# Designing a minibinder for a Mucorales COQ10 START domain protein

The target is the coenzyme Q-binding protein COQ10 START domain-containing protein from Mucorales.

Target sequence: MLHLRRPVNHTSGQTRCFFSLGNALRNASIKKYNEQKVLNFTPQQVYNVVANVDEYHRFLPFCTHSKVYSSKPMNQYKVMQAELGIGFNLFKEKYISTVTCQPTEMVKAVSMDATLFKELVTIWRFKPKAQGQQCEVDFHISFEFASPLHAQASNVFFDQVSKMMMKAFIDQCHHVYH

Starting binder: DELREIVSGWSMEEKRSFLAKMLILFPAEGLFQYVVDVAEGSEEERREFEEEQISAIEYLEDALFHN

In silico complex, binder last:
Amino acid sequence: MLHLRRPVNHTSGQTRCFFSLGNALRNASIKKYNEQKVLNFTPQQVYNVVANVDEYHRFLPFCTHSKVYSSKPMNQYKVMQAELGIGFNLFKEKYISTVTCQPTEMVKAVSMDATLFKELVTIWRFKPKAQGQQCEVDFHISFEFASPLHAQASNVFFDQVSKMMMKAFIDQCHHVYH
Amino acid sequence: DELREIVSGWSMEEKRSFLAKMLILFPAEGLFQYVVDVAEGSEEERREFEEEQISAIEYLEDALFHN
């Protein structure tokens, strides 16, 4: 067997992501994307991965730096300040994210660095399923481009990426089944 | 190439800002995919997804800076 890849899952994940962003980008002010999945981990287990911002640089592509430099408990939640670095080749940038955590229930990240975004918000919600043996994860991302030029370009970019992914999937099918 | 046409008149600062924005969006969605792939034991699918993201960013960098 030539490959161990599962093109259907691969394409579905990419298509689902880019389709949602594409819809958000057609609205020039605020872009939104949502995704939901039930996982065979407890809410505590999933929350622990998402809340551990210090480790992001170890496993996220393009994340070159991740450091929580402030953490303050608030009644039933905590608020962290994190510095995140992104890069590709010689290009590097950093931004600050304010992360609000409700243990086992929610992780919310807000970045208001005007050099990159007017505002970027991600929200993770974790709901127990199967008597707590599974976790329903609700993932939300929303952002607002500071420039209409960037909003237009992003639409075209995501369309092109979707075509690239579809072509790669079709080529793999031809390779495997021919 | 439609993307190249749209960005051809941009300043260097606009091009770098756009690249930075895209590099943030992919890791944000990448965390979701990482969590899903770990839960399903799909390490190969995670690697393949990362390779596709890298390919998309390589295309973007080329369109922005190699005219």

All structures and outcomes here are computed predictions, and none has been tested by experiment.

## Helix 2 and its neighbors

Would the binder hold on more firmly with L to V at position 31, E to D at 48 and E to L at 61? Less firmly, the prediction says, so the starting design remains the reference, our best so far. The shorter V31 trades target F59 for V50, L61 loses a hydrogen bond to target N89, and position 48 hardly touches the target either way. Either loss could matter.

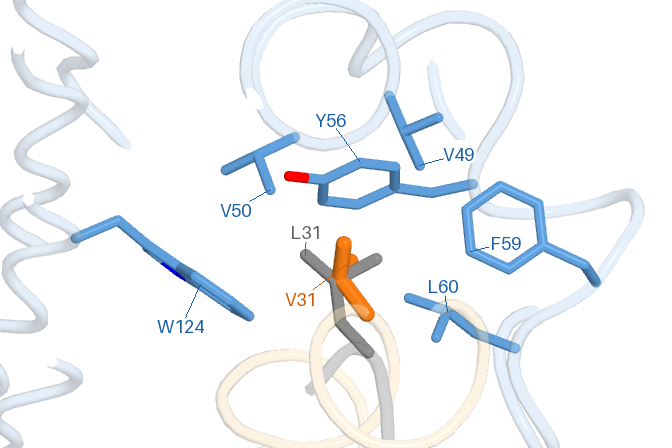
L to V at binder position 31, with the old side chain gray, the new one orange, and target residues including V50, Y56, F59 and W124 blue. In every panel, a dashed line is a polar contact in that particular model; the description keeps to bonds found in a majority of the models.

What do F to V at position 18, L to F at 23 and V to I at 35 do to affinity? Predicted affinity drops sharply, and no reliable pose emerges. In the reference, binder F18 rests on target H150, A153 and S154, L23 nestles among F62, I86, G87, F88 and F91, and V35 meets W124. Shrinking the first or crowding the second could be responsible.

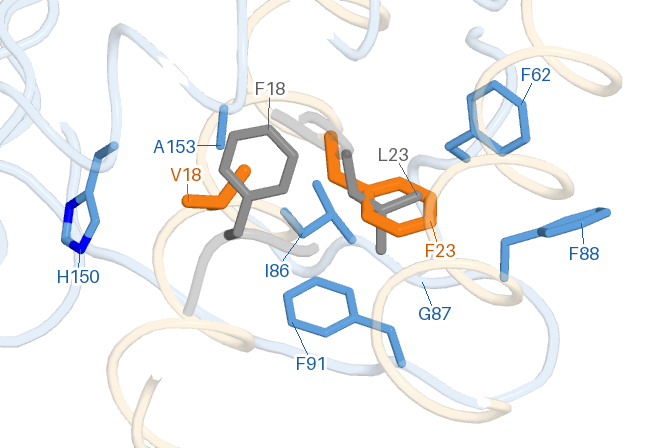
L to F at 23 and F to V at 18, with target F62, F88, F91, H150 and A153.

Does binding improve with F to K at position 32, E to W at 44 and I to F at 54? No, predicted binding declines. K32 forms a salt bridge with target E35 and a hydrogen bond to Y33 but loses K37 and V137. W44 reaches target F59 and P61, and F54 adds F88. Putting a charge beside the target's aromatic W124 and F139 may outweigh these gains.

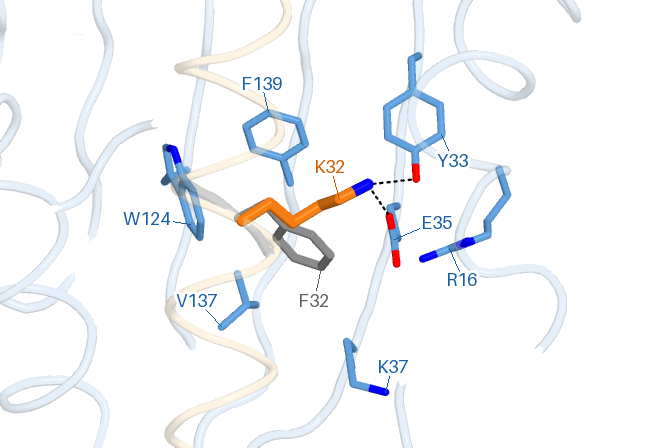
F to K at 32, with target Y33, E35, W124 and F139.

How does a variant with I to L at position 24, A to Y at 39 and Q to V at 53 compare? It is predicted to fall short of the reference. L24 adds target L120, V53 adds target F18, and the bulky Y39 leaves target L39 for Q45 and V49. These contacts don't explain the decline.

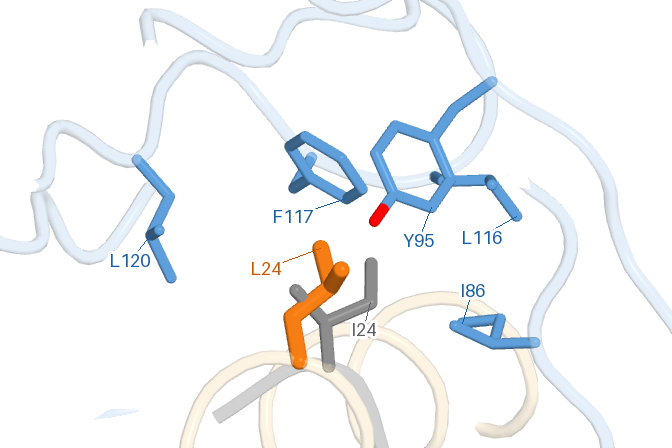
I to L at 24, with target I86, Y95, F117 and L120.

Is the binder improved by F to T at position 18, F to L at 26 and L to I at 31? It appears not: predicted binding is far worse, with no dependable pose. Binder F26 had touched target F18, F62 and F157, and L31 had sat among Y56, F59, L60 and W124. Removing two aromatic rings together may leave too little nonpolar contact.

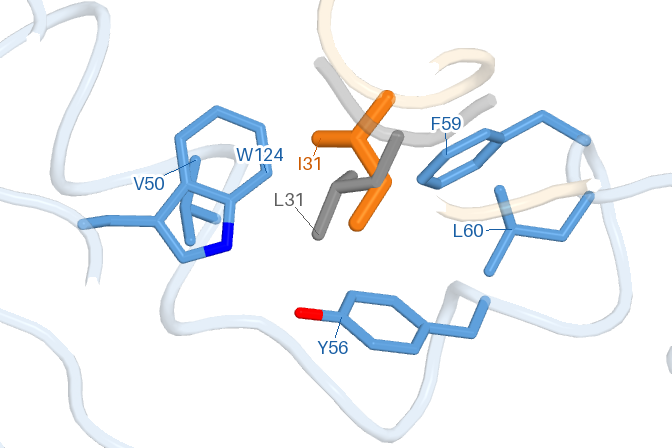
L to I at 31, with target Y56, F59, L60 and W124.

Would F to Q at position 18, K to L at 21 and Q to Y at 53 tighten the grip? The modelled grip is much weaker, and the binder again can't be placed with confidence. K21 had hydrogen-bonded to the backbone of target L116, and Q53 had touched F62. All three variants lacking binder F18 lose their pose, suggesting that its ring matters, though it never changes alone.

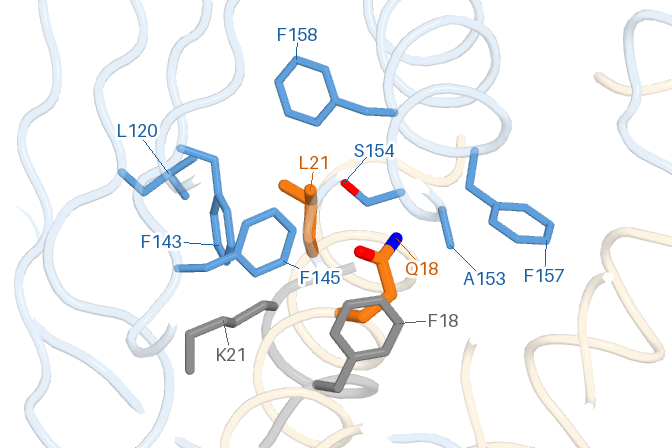
K to L at 21 and F to Q at 18, with target F145, A153, S154 and F157.

## Along the face of helix 2

What does A to H at position 28 do to affinity? Predicted affinity stays about the same, and the reference stands. Alanine only grazes the target, whereas histidine lies against L120, T122 and I141. There seems to be room for a ring here, but little reward.

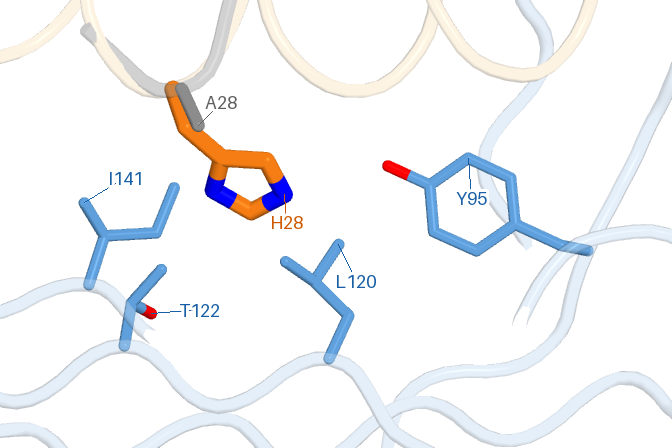
A to H at 28, with target L120, T122 and I141.

Does A to K at position 20 improve on the reference? Yes, predicted binding improves greatly, and this becomes the new reference. Alanine simply touched target F91 and E93. Lysine keeps both, adds L116, forms a salt bridge with E93 and hydrogen-bonds to the backbone of K94. It probably suits this spot because its hydrocarbon stem covers nonpolar residues while its positive tip reaches an acidic partner.

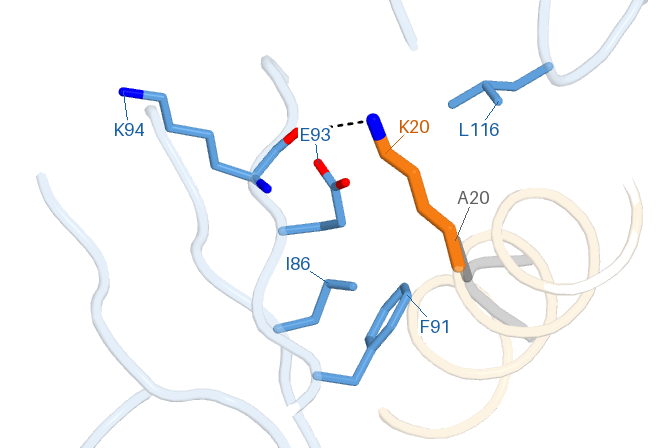
A to K at 20, with target F91, E93, K94 and L116.

How does L to M at position 23 measure up? It trails the reference in predicted affinity. Methionine touches the same target residues as leucine: F62, I86, G87, F88 and F91. The contacts offer no clear explanation, though branched leucine may fit this pocket better than a more flexible chain.

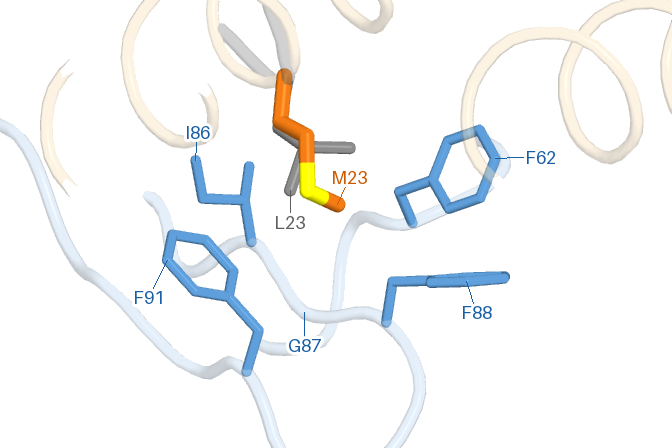
L to M at 23, with target F62, I86, G87, F88 and F91.

Is the design helped by R to I at position 16, L to H at 31 and F to Y at 32? Apparently not, as modelled binding worsens. I16 loses arginine's salt bridge to target E93, H31 brings a polar ring among target Y56, F59, L60 and W124, and Y32 keeps the same neighbors. Binder K20 also slips off target F91 and L116, leaving several possible causes.

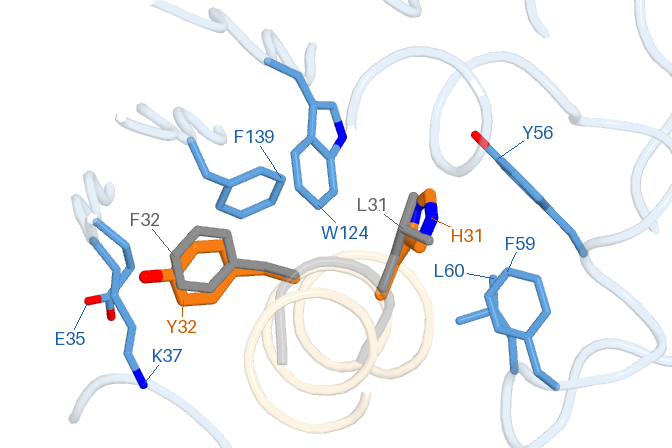
L to H at 31 and F to Y at 32, with target E35, Y56, F59, W124 and F139.

Would the binder hold more firmly with P to I at position 27? About as firmly as before, by prediction, so the mutation is not kept. Proline makes little contact in the reference, while isoleucine meets target F62, C63 and I86. Binder L23 meanwhile loses target G87 and F88, which may cancel the gain.

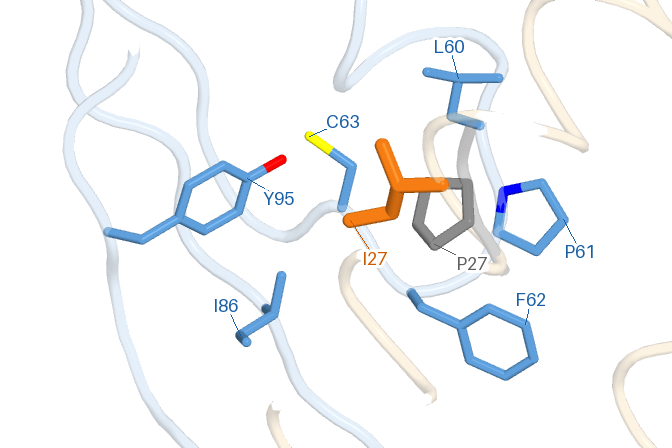
P to I at 27, with target F62, C63 and I86.

## Across the three helices

What happens to affinity with I to F at position 6, L to S at 19 and G to I at 30? It is predicted to fall steeply. F6 spreads from target A153 and V156 onto L149 and Q152, S19 offers F91 a small polar group in place of leucine, and I30 presses on L60, P61 and F62. Binder E14 loses its backbone hydrogen bond to target H150, hinting that the added bulk shifts the helices.

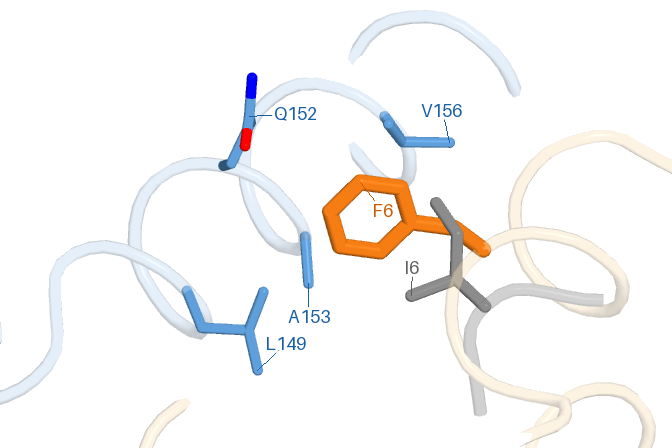
I to F at 6, with target L149, Q152, A153 and V156.

Is binding better with K to A at position 21, A to H at 28 and E to G at 52? Yes, predicted binding improves, and all three mutations enter the reference. A21 keeps target F117 but gives up L116, F145 and H150. H28 touches target T122 and I141, and G52 loses a salt bridge to target R16 and most contact with M165. Binder K20 gains a second salt bridge, to target D113, perhaps helped by the trimming of its neighbor. H28 alone was neutral earlier, but no single mutation can be credited.

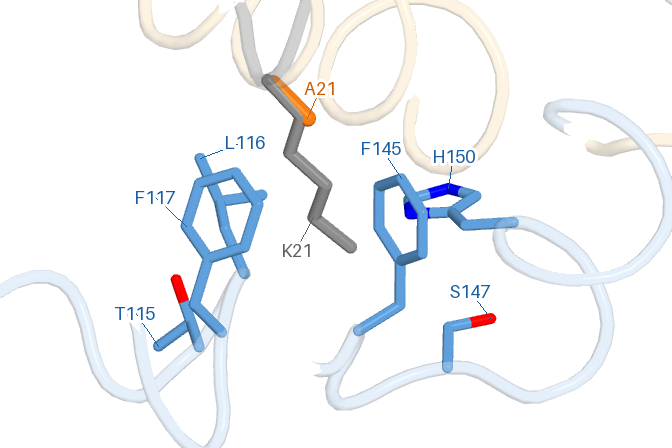
K to A at 21, with target L116, F117, F145 and H150.

How does L to M at position 23 fare against this updated reference? It again falls short in the prediction. Methionine retains all of leucine's partners, while binder I24 loses target I86. The same result in two backgrounds suggests that this pocket is sensitive to shape as well as greasiness.

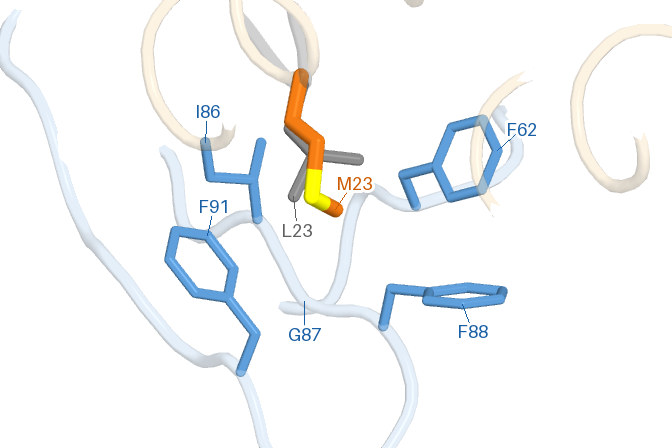
L to M at 23 in the updated reference, with target F62, I86, F88 and F91.

## Helix 1 and the start of helix 2

Is this binder improved by L to Y at position 3? It seems not, since computed binding weakens. Tyrosine keeps leucine's contact with target F157 and adds V156, so lost contacts are not the explanation. A large ring with a hydroxyl may suit this nonpolar patch less well.

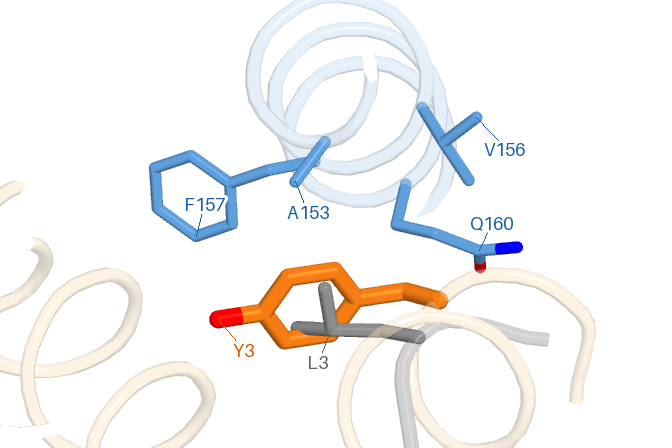
L to Y at 3, with target V156 and F157.

Would E to K at position 14 give a firmer hold? No, the predicted hold is far weaker, and the pose becomes uncertain. Binder E14 had made a backbone hydrogen bond with target H150, which alone doesn't explain so large a drop. Reversing the charge may disturb that junction or the binder's own helix.

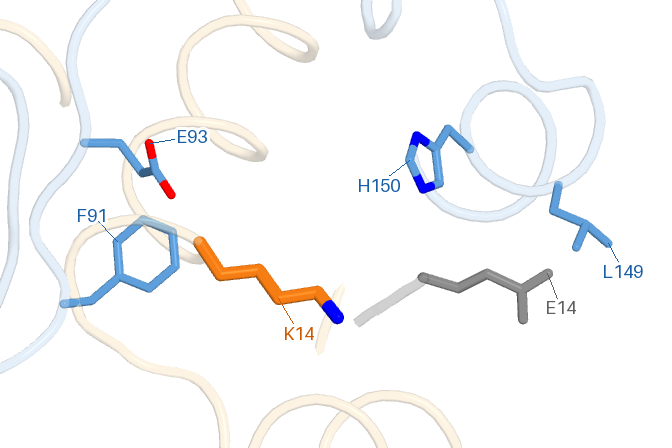
E to K at 14, laid onto the earlier design's pose, with target L149 and H150.

## The whole interface

The best design comes from round 13 and carries K20, A21, H28 and G52. Its modelled interface is confident, and it is predicted to bind far better than the starting design.

Final binder: DELREIVSGWSMEEKRSFLKAMLILFPHEGLFQYVVDVAEGSEEERREFEEGQISAIEYLEDALFHN

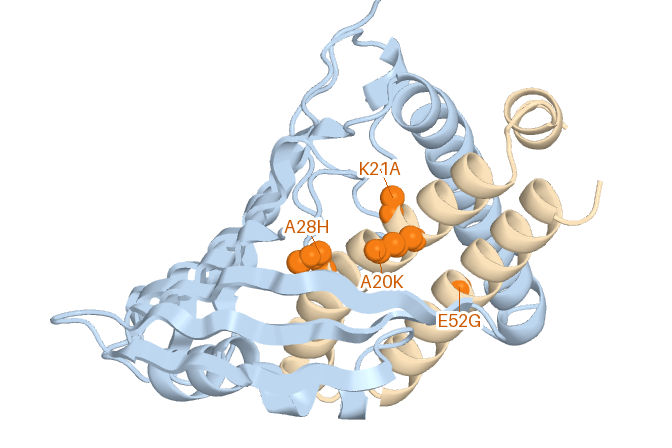
The final complex, with the target pale blue, the binder pale orange, and side chains that differ from the start as orange spheres.

The predictions favor a largely nonpolar helix 2 with a well-placed positive charge. The clearest gain is lysine at binder position 20, reaching target E93 and D113. Leucine is preferred at 23, in the pocket around target F62, I86 and F88, and at 3, against target F157. Grouped mutations suggest, less certainly, keeping F18 against target A153 and S154, F26 against F62 and F157, and the hydrophobic L31 and F32 beside W124. Small residues at binder positions 21 and 52 work in combination, while 27 and 28 accept larger ones without clear benefit on their own.

The predictions argue against lysine at binder position 14, methionine at 23, tyrosine at 3 and, more tentatively, removing the ring at 18 or putting polar groups at 31 and 32. Extra bulk that merely touches more of this target brings no dependable gain in predicted binding.